The binder covers a surface made mostly of β-strands on a BFN domain-containing protein from Chitinophaga, where tyrosines and small hydrophobic side chains lie among charged ones.

Target sequence: MSVFSITLESLSIITYKAYNPVEEKEDYSGELRVAAIIRVSAASKKVAVVIKAEGYIRTGKGTQMIPVGYIETLTEFLTETGTANVKAGRKPVALTAEMENYLIGIAYNSTRGLLCERGRNDLMGAIVLPLVAPEKIVREVLQDT

Starting minibinder, 80 residues: MKLKDLTKEEAKAKIAELVKGYDANVMYFPDEDGKIKEVTITVLDEDGGPYPVMLDEDTDIDAVHLDSDKYNKILELANN

The binder meets this surface with three strands, their loops and parts of two helices. Each design is compared with the template, the best design so far, and its mutations carry forward only if it becomes the new template. All structures and outcomes here are predictions, with no affinity measurements behind them.

## Design 1: Y28->G

Y28->G, in strand 1, comes out far behind in the prediction. The tyrosine only grazes target A35 and E140, yet without it the binder cannot be placed reliably. Glycine is a poor strand former, so the cost may lie in the binder's own fold.

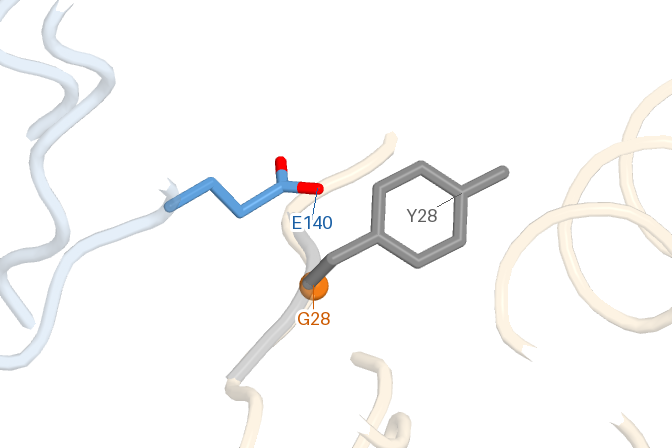
Y28->G overlaid on the template pose near target E140, with the old side chain gray, the new residue orange and the target blue. Here and below, any dashes link polar atoms that lie close in one sampled model; the text counts only contacts that most of the models share.

## Design 2: K12->R, E38->F

With K12->R in helix 1 and E38->F in strand 2, the design is far inferior by the score. In the template, K12 forms a salt bridge with target E140, and E38 with target R33. Arginine keeps its position's charge while phenylalanine does not, but the new pose is uncertain and neither mutation is tested alone.

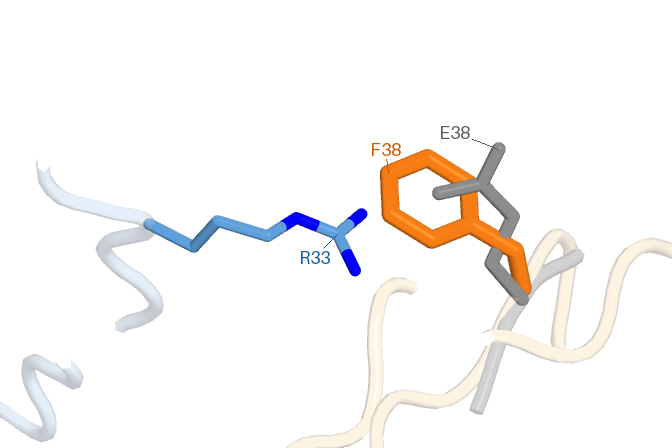
E38->F overlaid on the template pose beside target R33.

## Design 3: M27->R

M27->R, in strand 1, falls far behind in the prediction. Methionine rests against target V34, K52 and Y70, whereas the mutant finds no dependable pose. A positive charge probably fits badly in this partly hydrophobic spot beside a lysine.

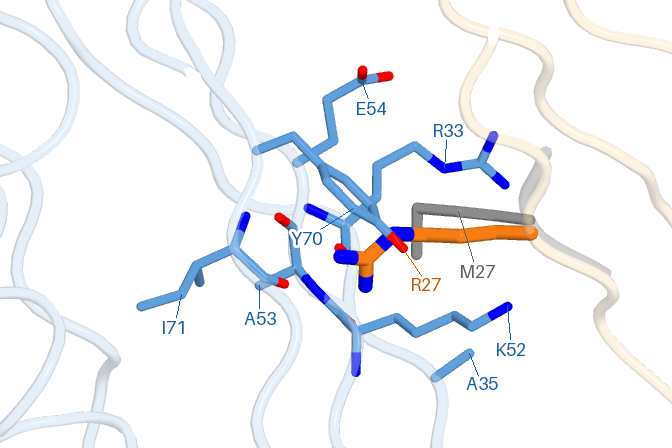
M27->R overlaid on the template pose among target R33, K52, E54 and Y70.

## Design 4: M54->F

M54->F, in strand 3, is superior by the score and becomes the template. Methionine contacts target Y56; phenylalanine keeps that contact and also reaches target R33. A flat ring plausibly suits both the tyrosine and the arginine. Elsewhere, binder P30 gains contact with target V138.

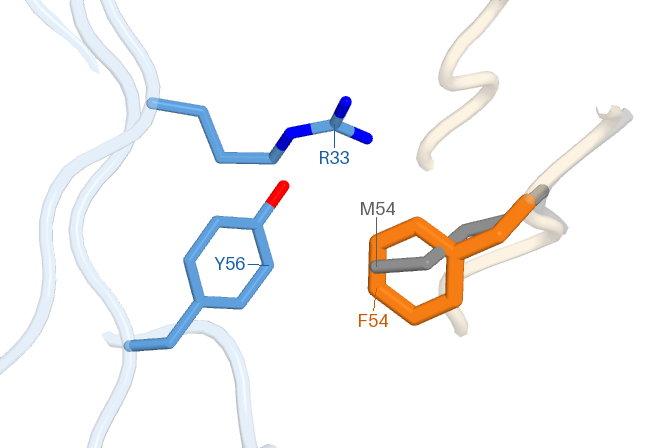
M54->F with target R33 and Y56.

## Design 5: D23->E, V64->I

The loop mutations D23->E and V64->I come out about level in the prediction, so the template stays. D23 only brushes target K17, and E23 has no lasting partner, nor does either residue at binder position 64. Such conservative changes outside the main contacts seem to matter little.

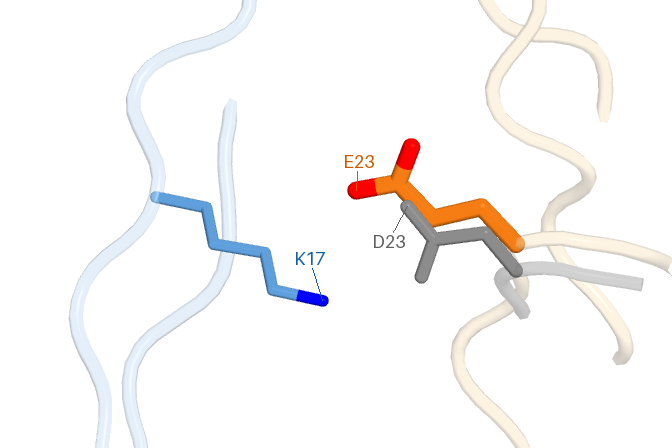
D23->E near target K17.

## Design 6: F29->L

By the score, F29->L in strand 1 is far inferior. Phenylalanine lies against target R33, A35 and V138, while leucine merely skims target R33, V34 and A35. Binder M27 picks up target R33, but that apparently cannot replace the ring's reach and broad face.

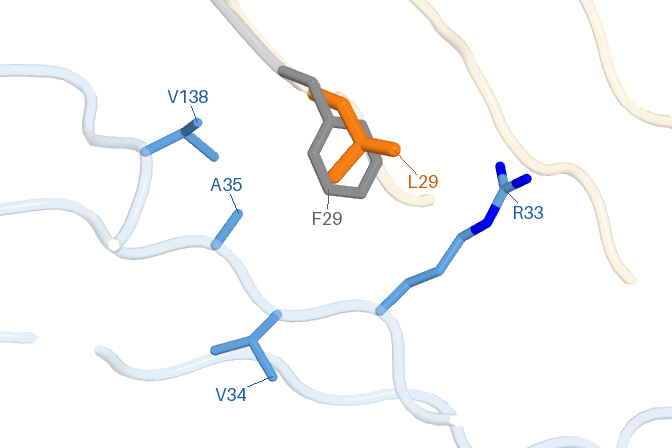
F29->L with target R33, V34, A35 and V138.

## Design 7: K8->E, E38->W

Pairing K8->E in helix 1 with E38->W in strand 2 puts the design far behind in the prediction, without a reliable pose. The first reverses a charge paired with target E140, and the second removes the acid paired with target R33. Either could explain the result.

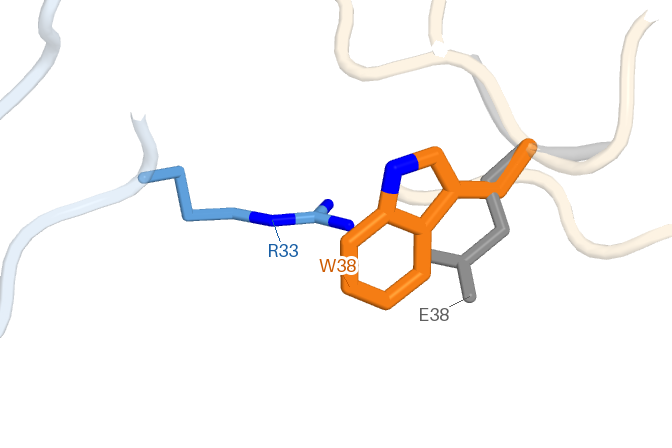
E38->W overlaid on the template pose beside target R33.

## Design 8: L44->R

The loop mutation L44->R proves far inferior by the score. Leucine sits against target K17 and Y19, but arginine hardly reaches Y19, and binder N25 loses its hydrogen bonds to both. Repulsion from the target lysine may unsettle this region.

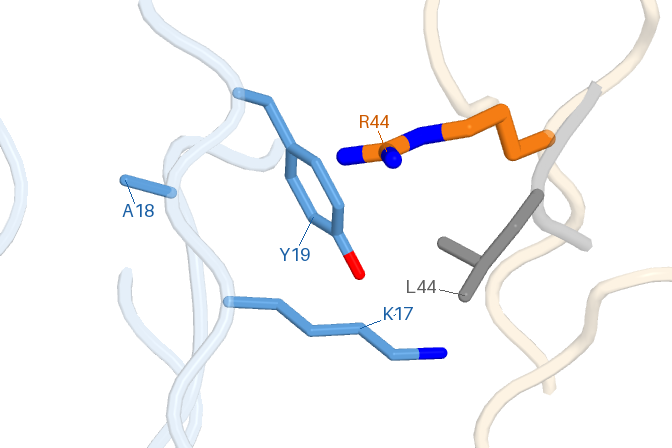
L44->R with target K17, A18 and Y19.

## Design 9: D23->E, P52->A

D23->E in a loop and P52->A in strand 3 come out ahead in the prediction, and both enter the template. Alanine keeps proline's contact with target P67, while E23 again lacks a steady partner. Binder M27 gains target A53 and E54, and binder P50 gains target P21, although N25 loses its hydrogen bonds to target K17 and Y19. The binder may settle differently; contacts at the mutated sites do not explain the gain.

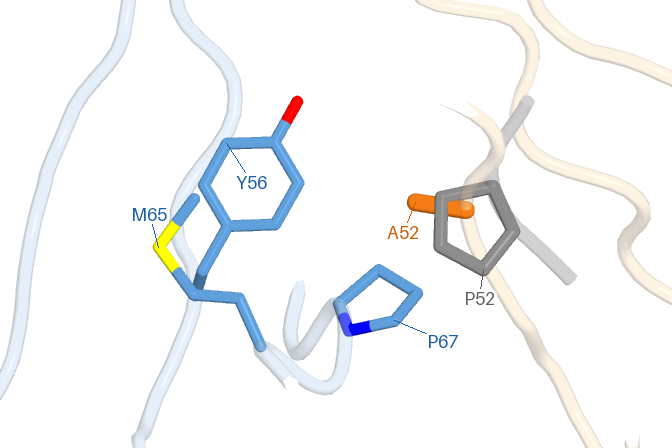
P52->A with target Y56, M65 and P67.

## Design 10: T42->N, L44->K

T42->N in strand 2, with L44->K in the following loop, is far inferior by the score. Threonine contacts target Y19, E54 and P67 and hydrogen-bonds to E54; asparagine keeps P67 but bonds to target Y56 instead. Lysine retains leucine's contact with target Y19, while binder M27 loses target Y70. The redirected bond or the added charge could be responsible.

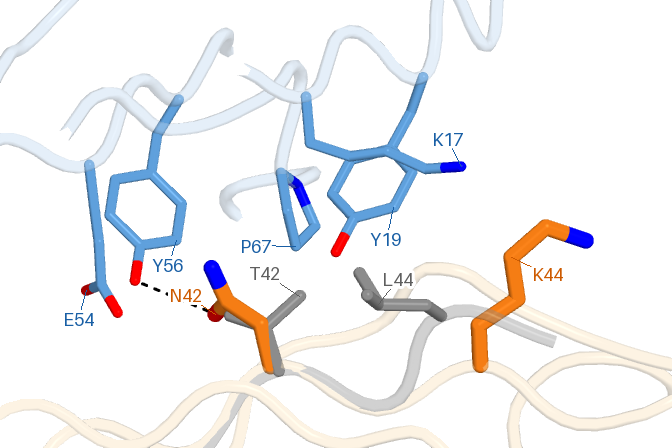
T42->N and L44->K with target K17, Y19, E54, Y56 and P67.

## Design 11: T40->L, F54->Y

Together, T40->L in strand 2 and F54->Y in strand 3 land far behind in the prediction, and the pose becomes uncertain. Leucine cannot reproduce threonine's side-chain hydrogen bonding, a likely cost beside its partner, target R33. Tyrosine adds a hydroxyl where phenylalanine fits against target R33, Y56 and M65. The two effects cannot be separated.

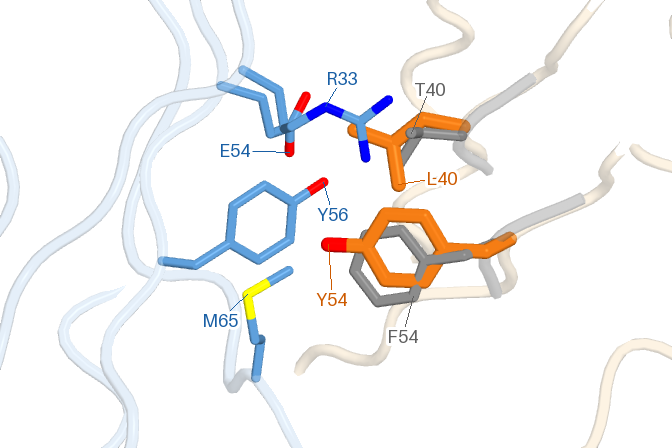
T40->L and F54->Y overlaid on the template pose near target R33, E54, Y56 and M65.

## Design 12: Y28->I, P30->Y

Two strand 1 mutations, Y28->I and P30->Y, leave the design far inferior by the score, with no trustworthy placement. Y28 lightly touches target A35, and P30 rests on target E140. A bulky replacement for proline might crowd the target, or losing Y28 might disturb the fold.

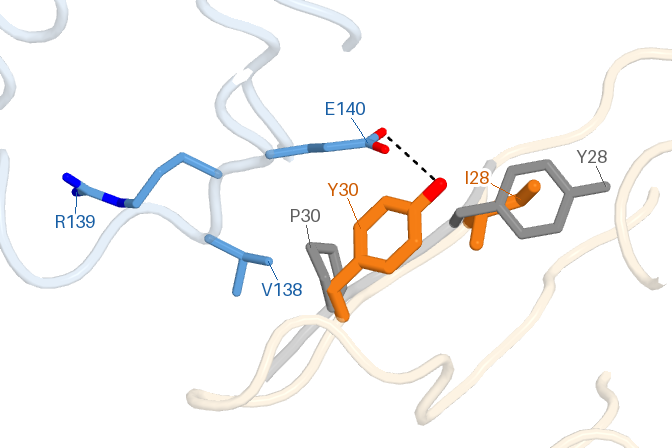
P30->Y and Y28->I overlaid on the template pose near target V138, R139 and E140.

## Design 13: F29->W, F54->V

The design carrying F29->W in strand 1 and F54->V in strand 3 comes out far behind in the prediction, its pose unresolved. Tryptophan may be too large for the site formed by target R33, A35 and V138. Equally, valine may be too short to span target R33, Y56 and M65.

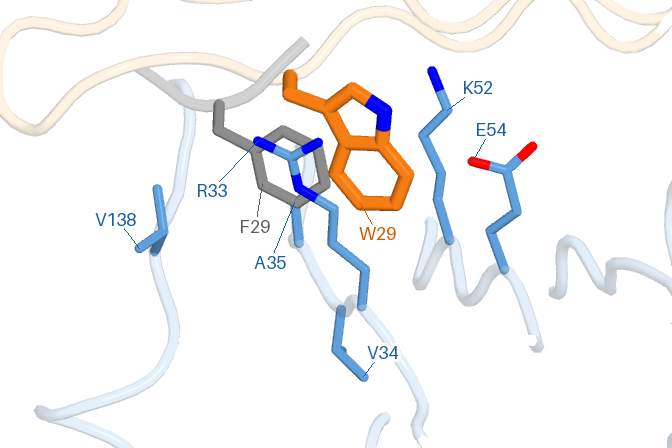
F29->W overlaid on the template pose near target R33, A35 and V138.

## Design 14: N25->S, Y71->D

N25->S in strand 1 plus Y71->D in helix 2 is far inferior by the score. Serine preserves asparagine's hydrogen bond to target E54 and its contact with target Y70, and binder position 71 has no stable target partner before or after. These contacts do not explain the drop. Others shift, with binder M27 losing target Y70, and aspartate may destabilize the helix.

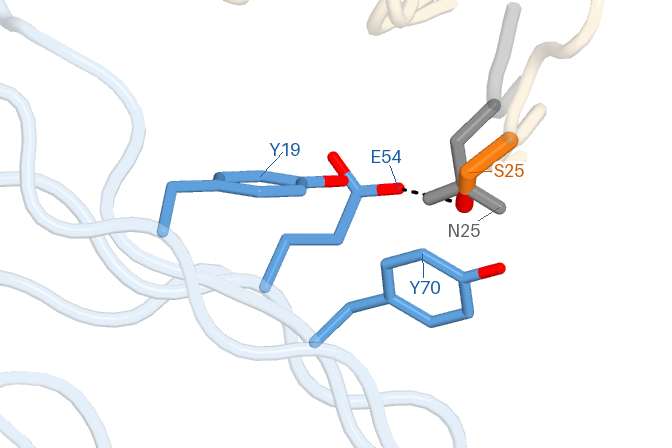
N25->S with target Y19, E54 and Y70.

## Design 15: N25->V, L44->W

With N25->V in strand 1 and L44->W in a loop, the design comes out ahead in the prediction and becomes the template. Valine gives up the hydrogen bond to target E54 and lies against target K17 and Y70. Where leucine touches only target Y19, tryptophan spreads across target K17, A18, Y19, P67 and G69. Binder E23 now forms a salt bridge with target K17, and binder V26 a backbone hydrogen bond with target K52. Broader nonpolar coverage probably helps, though the credit belongs to the pair.

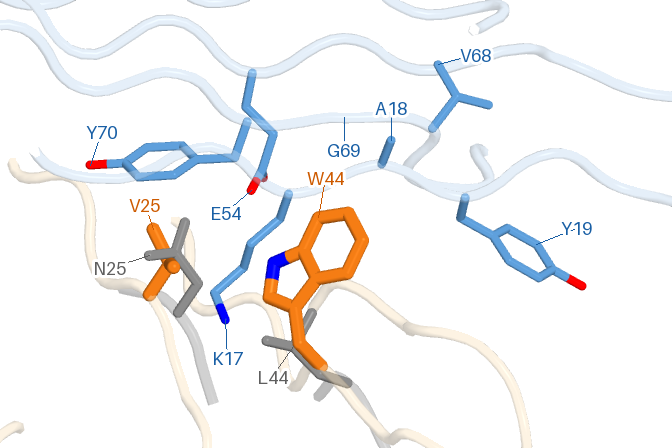
L44->W and N25->V with target K17, A18, Y19, G69 and Y70.

## Design 16: P30->A, Y51->E

Combining P30->A in strand 1 with Y51->E in strand 3 is inferior by the score. Proline contacts target V138 and E140, whereas alanine only grazes V138. Binder position 51 just brushes target P67 either way, but W44 loses target P67 and L75 loses target Q64. Either mutation may loosen the fit.

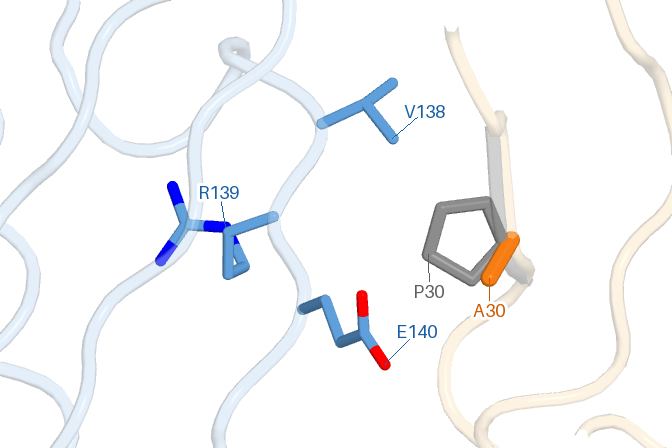
P30->A with target V138, R139 and E140.

## What the target wants

The best design overall is design 15, far ahead of the start in the prediction. It carries D23->E, N25->V, L44->W, P52->A and M54->F.

Final sequence: MKLKDLTKEEAKAKIAELVKGYEAVVMYFPDEDGKIKEVTITVWDEDGGPYAVFLDEDTDIDAVHLDSDKYNKILELANN

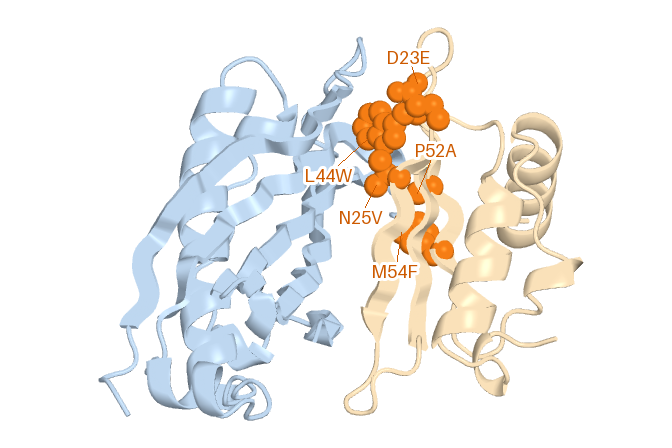
The final complex, with the target pale blue, the binder pale orange and side chains that differ from the start as orange spheres.

The predictions favor a nonpolar face on binder strand 1: V25 and M27 against target Y70, F29 over target R33 and A35, and P30 by target V138. They also favor aromatic rings beyond that strand, with F54 on target Y56 and W44, introduced alongside V25, covering the patch around target Y19.

The favored designs keep complementary polar partners: binder K8 and K12 for target E140, E38 and T40 for target R33, and T42 for target E54. These positions change only in double mutants, so their individual importance is inferred.

The predictions argue against arginine at binder positions 27 and 44, leucine in place of F29, and glycine at 28. They also suggest care with binder Y28 and Y71, which may support the fold despite making little or no contact with the target.